Mutating a nanobody against a lipoic acid-binding regulatory protein

The target was a lipoic acid-binding regulatory protein from Thermodesulfobacteriota: MTDSSADNSTGTPCRPEINYPCIWEYRVIGTDRQRLTEIIMSACEPAVPTIRDGNRSSQGRYCSVNATVEVSSEDMRLAIFARISNNPEIKLVI

The starting nanobody, numbered sequentially along its chain, was: EVQLVESGGGLVQPGGSLRLSCAASGRIDNINSMGWYRQAPGKGRELVAGIRVVDDFAGYADSVKGRFTISRDNAKNTLYLQMNSLRPEDTAVYYCAFYVKRPPGPRPPATLYWGQGTLVTVSS

In silico complex, binder last:
Amino acid sequence: MTDSSADNSTGTPCRPEINYPCIWEYRVIGTDRQRLTEIIMSACEPAVPTIRDGNRSSQGRYCSVNATVEVSSEDMRLAIFARISNNPEIKLVI
Amino acid sequence: EVQLVESGGGLVQPGGSLRLSCAASGRIDNINSMGWYRQAPGKGRELVAGIRVVDDFAGYADSVKGRFTISRDNAKNTLYLQMNSLRPEDTAVYYCAFYVKRPPGPRPPATLYWGQGTLVTVSS
Repeated sequence: MTDSSADNSTGTPCRPEINYPCIWEYRVIGTDRQRLTEIIMSACEPAVPTIRDGNRSSQGRYCSVNATVEVSSEDMRLAIFARISNNPEIKLVI
Repeated sequence: EVQLVESGGGLVQPGGSLRLSCAASGRIDNINSMGWYRQAPGKGRELVAGIRVVDDFAGYADSVKGRFTISRDNAKNTLYLQMNSLRPEDTAVYYCAFYVKRPPGPRPPATLYWGQGTLVTVSS
């Protein structure tokens, strides 16, 4: 039998829920824009990210690249993060 | 389990400042990086800032660079976001996240600890 009794769905809000699949954005910081793009493309395979150049630092030493890609799961999202972040040419990925 | 708790949100006028804090309810070892994200009503999650734990190298979304500063307290694994020159478009629920790096293996830095969020409203 259905238990459709009204409940006061008043539960306390919890941490944000990420619903997959979704479009996820990475910001990747390093010194060579072309290399950043290549590393990101490789990390996302077989998915194909959309790449956009970011601003350079005020001193011009660092550059950033933004990448958006559809991720099908948390595992995929974090695997891409790890592949990028583990490359020694990468200063930081956000 | 361990939870992250954000605080410091509130209502502020454009041009104002707020300082957000994020503290863990327990000990988390092997934190690789920490970050702030935000989500405006009806929109997806947006990057704000990140910090690398090994050397505190910080990175920012272009929309906040020069106005926001991320920092942390090594002893307490507490993360901060100083927000200056606030604009109405900064209005959002702000979340912190800690990423734990695993030893070599198939597991990504998937231990993503999220906070419950703290609301920042920038409005005259």

Every structure and binding outcome here came from a prediction, not a measurement.

The first round made S33V in the binder's CDR1, where a serine only grazed F81 on a target helix. Introducing valine gave an improvement in predicted binding, and this design became the incumbent, the one to beat. V33 settled against target F81 and L92, and neighboring binder N32 gained a hydrogen bond to target S85, although binder L47 lost contact with target Y26. A branched, nonpolar side chain probably suited this greasy patch better than a small hydroxyl did.

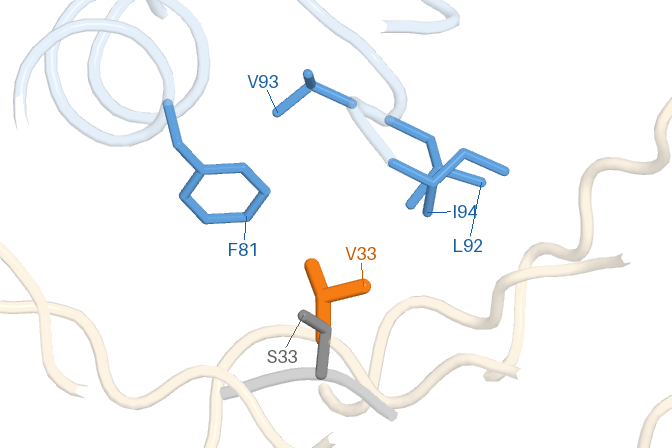
S33V beside target F81, L92, V93 and I94, with the old side chain in gray, the new one in orange and target residues in blue. The close-ups each come from a single predicted structure, whose polar contacts are dashed; the text counts only contacts that most of the models share.

Round two tried F57W in CDR2, where the phenylalanine lay against target I29, Y62, K91 and L92. Relative to the incumbent, the mutation made the nanobody a far poorer predicted binder, and it was dropped. The model could not place this variant reliably, so there were no new contacts to inspect. The larger indole ring may have fitted the site badly.

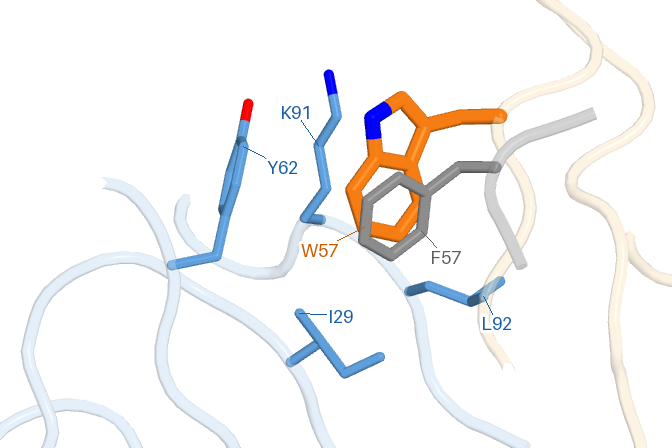
F57W with target I29, Y62, K91 and L92.

Round three moved to CDR3 with Y99Q, replacing a tyrosine that rested on target L78 and F81. The mutant's predicted binding was diminished, so the tyrosine stayed. Glutamine still reached F81 but not L78, and the hydrogen bond from binder N32 to target S85 disappeared. In this design, the broad ring seemed to cover the nonpolar face of the helix better than a slim, polar side chain could.

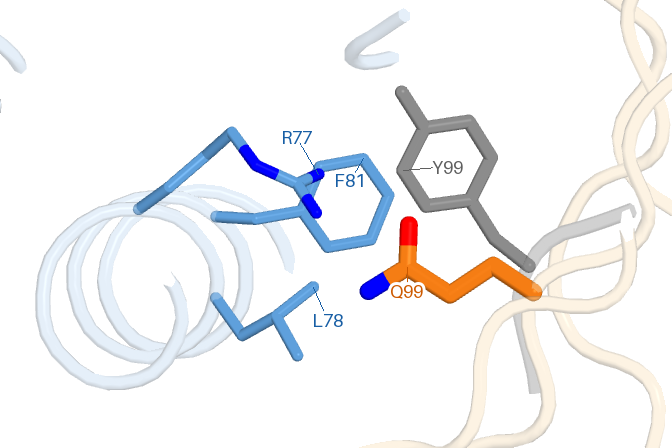
Y99Q with target R77, L78 and F81.

Round four combined Y99P, K101Y and L112I in CDR3. Binder Y99 touched target L78 and F81, binder L112 also leaned on L78, and binder K101 had no steady partner. The computed verdict was a severely impaired binder, and none of the mutations was kept. No trustworthy complex emerged. Proline removed the ring and could have distorted the loop's backbone, but the blame could not be assigned to any one change.

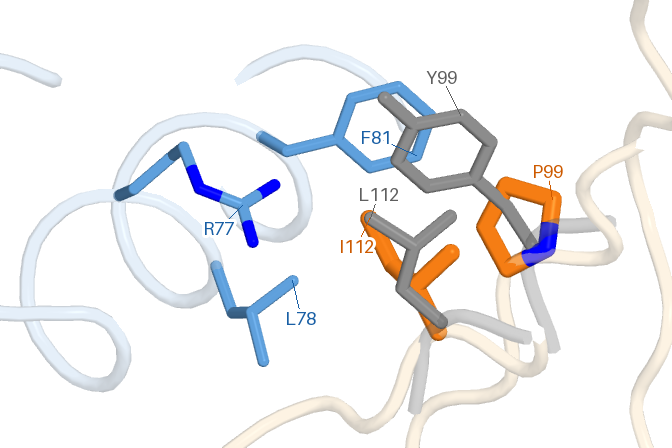
Y99P and L112I with target R77, L78 and F81.

Round five made Y99G alone, again replacing the tyrosine that lay on target L78 and F81. From what the model said, this likely diminished binding by a large margin, and the incumbent stood. Once more the binding position was uncertain. Glycine left no side chain to meet the helix and may also have loosened the base of CDR3.

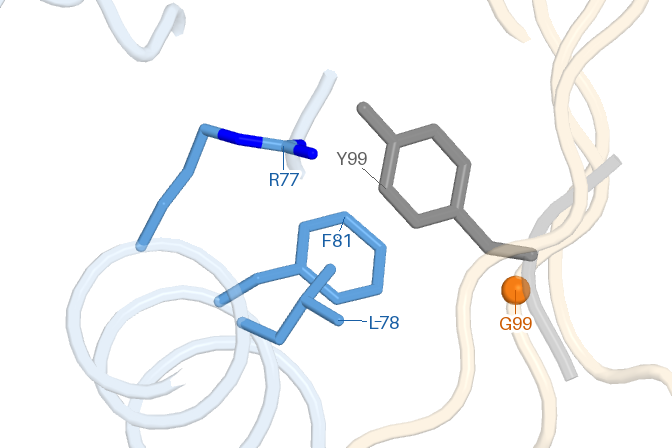
Y99G with target R77, L78 and F81.

Round six brought together V54Q in CDR2 with P108A and A110Y in CDR3. Binder V54 and P108 had no lasting contact with the target, while binder A110 just brushed target L78 and A82. Introducing the set improved predicted binding, and all three mutations were carried forward. The new Y110 lay against target F81 and A82, A108 lightly touched target D75, and Q54 still had no steady partner. Extra aromatic cover on the helix was a plausible explanation, though this round did not separate the tyrosine from its companions.

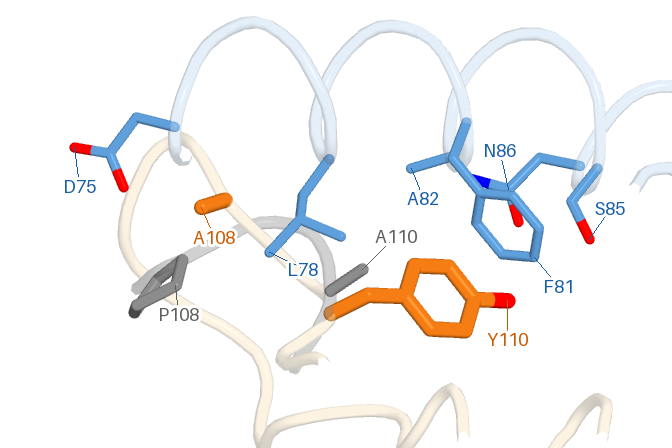
A110Y and P108A with target D75, L78, F81, A82, S85 and N86.

Round seven tested A58G in CDR2, at an alanine in glancing contact with target L92. Relative to the incumbent, the result was an equivalent binder in the prediction, and alanine was retained. Glycine grazed L92 in the same way, while binder K65 came near the similarly charged target R27. The methyl group apparently contributed little.

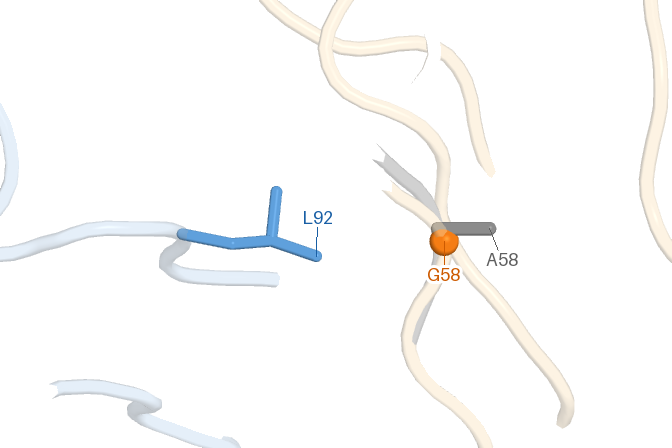
A58G with target L92.

Round eight made L112D in CDR3, where the leucine sat against target L78. The mutant's predicted binding was greatly enhanced, and it became the incumbent. Aspartate kept the L78 contact, formed salt bridges with target R15 and R77, and added a backbone hydrogen bond to R15. The leucine contact had made this look like a nonpolar site, but arginines from a target loop and the helix were both within reach. Pairing with them probably outweighed any repulsion from nearby target E74.

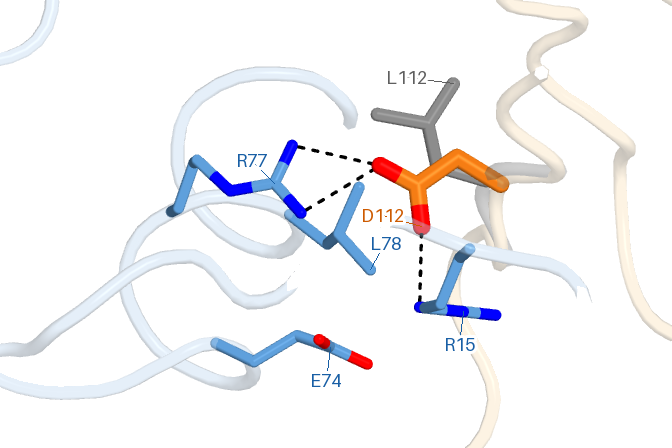
L112D with target R15, E74, R77 and L78.

Round nine repeated F57W on the updated incumbent, whose phenylalanine still met target I29, Y62, K91 and L92. The predicted verdict was a much impaired binder, and F57 stayed. This time there was a structure to examine, in which tryptophan touched the same residues and binder Q3 lost contact with target C14. Those contacts did not explain so large a drop, although the same result in two backgrounds suggested that the site preferred the smaller ring.

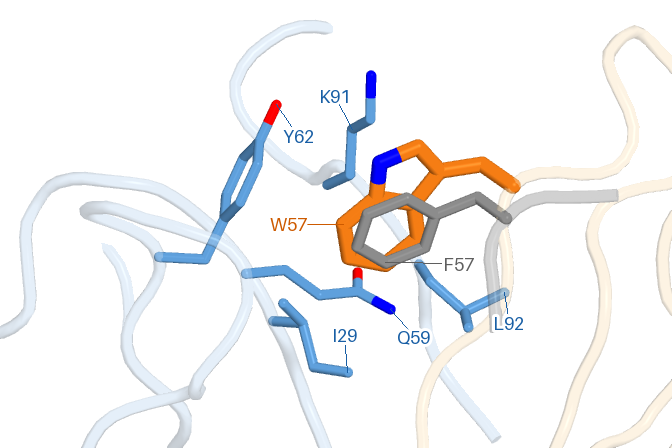
F57W with target I29, Q59, Y62, K91 and L92.

Round ten tried Y99D, at the tyrosine still resting on target L78 and F81. According to the model, this likely had little effect on binding, and it was not adopted. Aspartate kept only the F81 contact, while binder Y110 shifted from target F81 to L78 and A79. Binder L47 traded target I94 for E25, and binder Q3 again left target C14, now with no evident net cost. Why was the ring dispensable here when earlier replacements had fared poorly? Perhaps Y110 and D112 now held the helix well enough to compensate, but aspartate had not been tried in the earlier background.

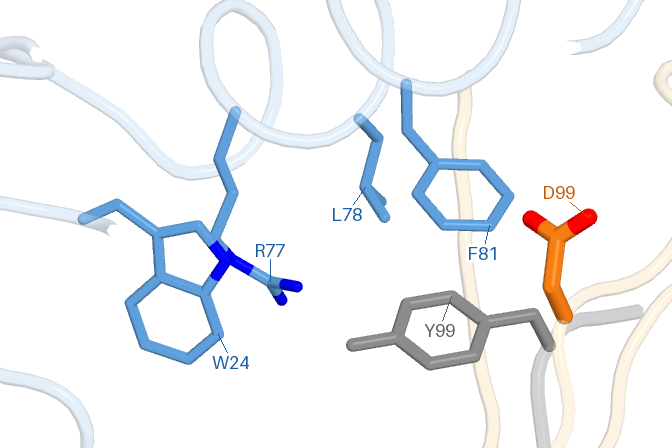
Y99D with target W24, R77, L78 and F81.

Round eleven combined R52T in CDR2 with Y99V and Y110T in CDR3. Binder R52 lay against target K91 and hydrogen bonded to its backbone, despite their shared positive charge. Binder Y99 touched target L78 and F81, while binder Y110 covered target F81 and A82 and hydrogen bonded to S85. Introducing these mutations brought a steep decline in predicted binding, and all were discarded. T52 touched target L92 instead, V99 and T110 each kept only F81, and binder V33 lost its hold on F81. Shortening several large side chains at once probably thinned the interface, though their separate costs were unknown.

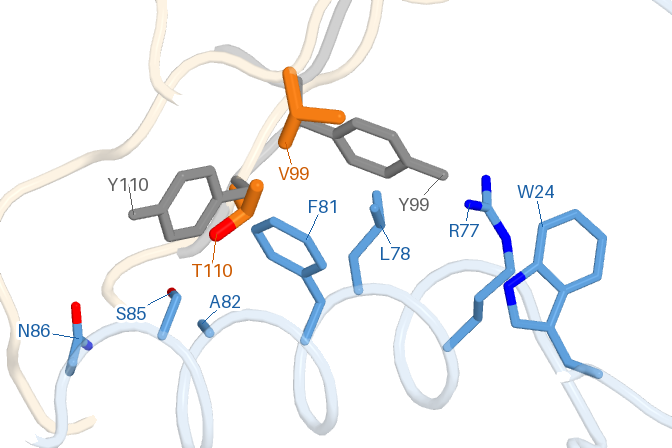
Y110T and Y99V with target W24, R77, L78, F81, A82, S85 and N86.

Round twelve made Y110R alone, replacing the ring on target F81 and A82 and its hydrogen bond to S85. Compared with the incumbent, this made a poorer predicted binder, and it was set aside. The arginine lost those helix contacts and sat near the positively charged target R15, while binder D112 lost its backbone hydrogen bond to R15. Both the missing packing and charge repulsion could have contributed.

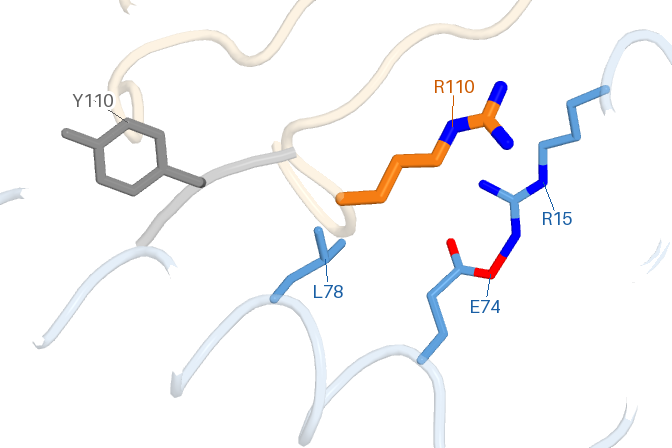
Y110R with target R15, E74 and L78, the old binder laid onto the new pose.

Round thirteen put lysine in place of the same helix-facing tyrosine, giving Y110K. The mutant's modelled binding was diminished, and the incumbent was unchanged. Like arginine, lysine ended up near target R15 without the contacts to F81, A82 and S85, and binder D112 again lost its backbone hydrogen bond. A flexible, charged chain seemed a poor substitute for the ring.

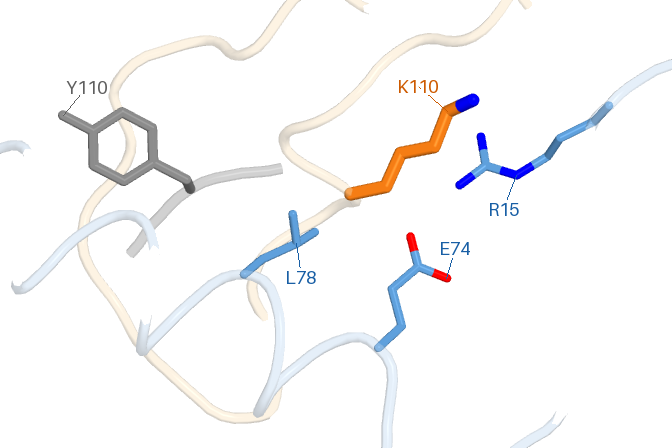
Y110K with target R15, E74 and L78, the old binder laid onto the new pose.

Round fourteen tested T111N in CDR3, where the threonine hydrogen bonded to target R15. The computed verdict was an equivalent binder, so threonine remained. Asparagine gave up that bond and only skimmed target L78. The bond was apparently worth little, perhaps because binder D112 already engaged R15.

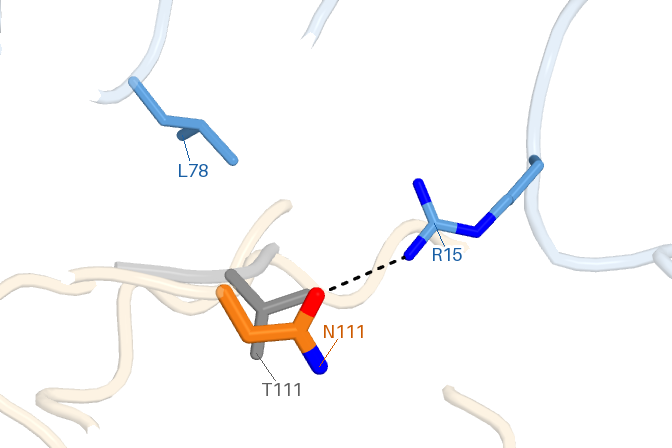
T111N with target R15 and L78.

Round fifteen made Y110D, placing a negative charge where tyrosine met target F81, A82 and S85. From what the model said, this likely weakened binding, and tyrosine was kept. Aspartate made only a faint contact with target R15. This sharpened the reading of the arginine and lysine results: with either charge faring worse, the shared problem was more likely the loss of tyrosine's fit on the helix than repulsion from R15 alone.

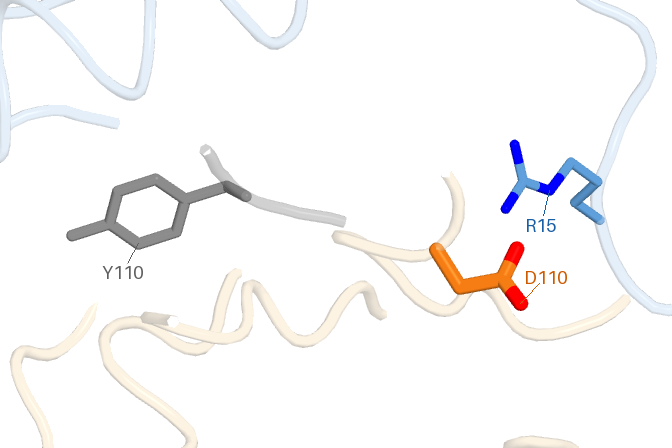
Y110D with target R15, the old binder laid onto the new pose.

Round sixteen tried N32D in CDR1, where the asparagine by then only brushed target F81 and S85. Introducing aspartate improved predicted binding, and the mutation was kept. D32 hydrogen bonded to target S85, and binder R52 gained hydrogen bonds to the side chain and backbone of that serine while easing away from the charge of target K91. Binder Y110 gave up its own bond to S85, and binder L47 picked up target E25. The carboxylate may have been a better hydrogen bond acceptor and helped draw R52 into a more favorable position.

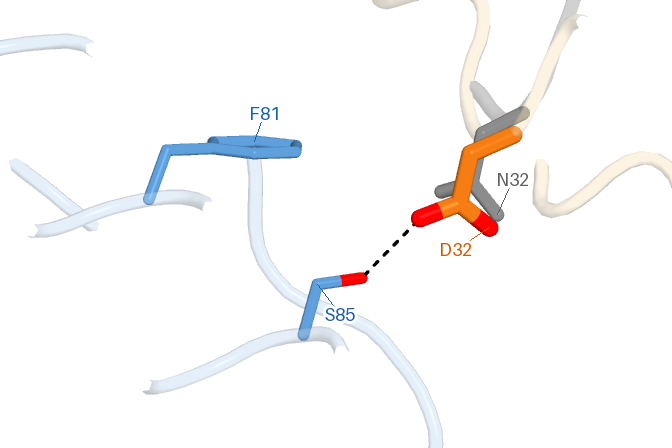
N32D with target F81 and S85.

Round seventeen made D55S in CDR2, at an aspartate that formed a salt bridge with target K91. Relative to the incumbent, the variant was predicted to bind about equally well, and it was not taken forward. Serine had no steady contact with the target. The salt bridge seemed to add little, as can happen when water competes for both charges.

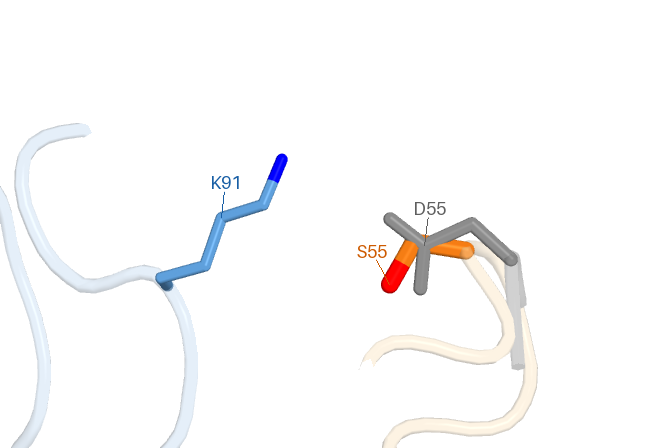
D55S with target K91.

The best design overall was the one from round sixteen, carrying N32D, S33V, V54Q, P108A, A110Y and L112D. It had a confidently modelled interface and was predicted to bind far better than the starting nanobody.

Its sequence was: EVQLVESGGGLVQPGGSLRLSCAASGRIDNIDVMGWYRQAPGKGRELVAGIRVQDDFAGYADSVKGRFTISRDNAKNTLYLQMNSLRPEDTAVYYCAFYVKRPPGPRAPYTDYWGQGTLVTVSS

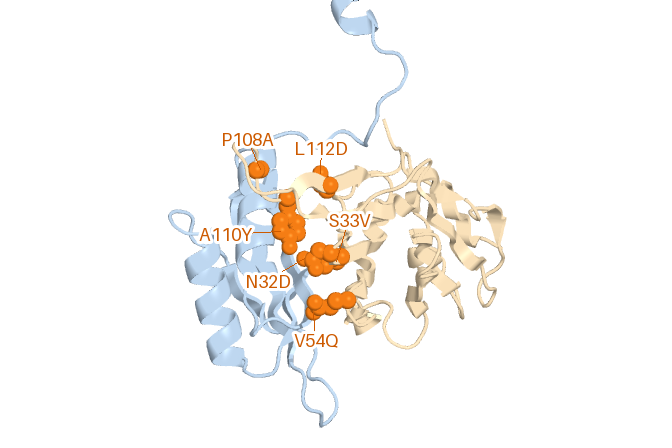
The whole final complex, with the target in pale blue, the binder in pale orange and the side chains that differ from the start as orange spheres.

Taken together, the predictions favored a binder that covered the target's nonpolar patch at L78, F81, A82 and L92 and met the polar residues around it. On the binder, that meant a small hydrophobic side chain at 33 and tyrosines at 99 and 110, although 99 tolerated aspartate in a later design. It also meant aspartate at 112 to pair with target R15 and R77, the largest predicted gain of any round, and aspartate at 32 to join binder R52 in hydrogen bonding to target S85. Phenylalanine was preferred at binder 57, against target I29, Y62, K91 and L92.

The binder's framework carried part of the modelled interface too, though it was never mutated. Its R45, Y95 and W114 gathered around target P16, and its L47, Y60 and D62 around target R27. Binder positions 55, 58 and 111 were indifferent to the substitutions tried. The predictions argued against tryptophan at 57, a charge of either sign at 110, glutamine or glycine at 99 in the early design, and shortening 52, 99 and 110 together.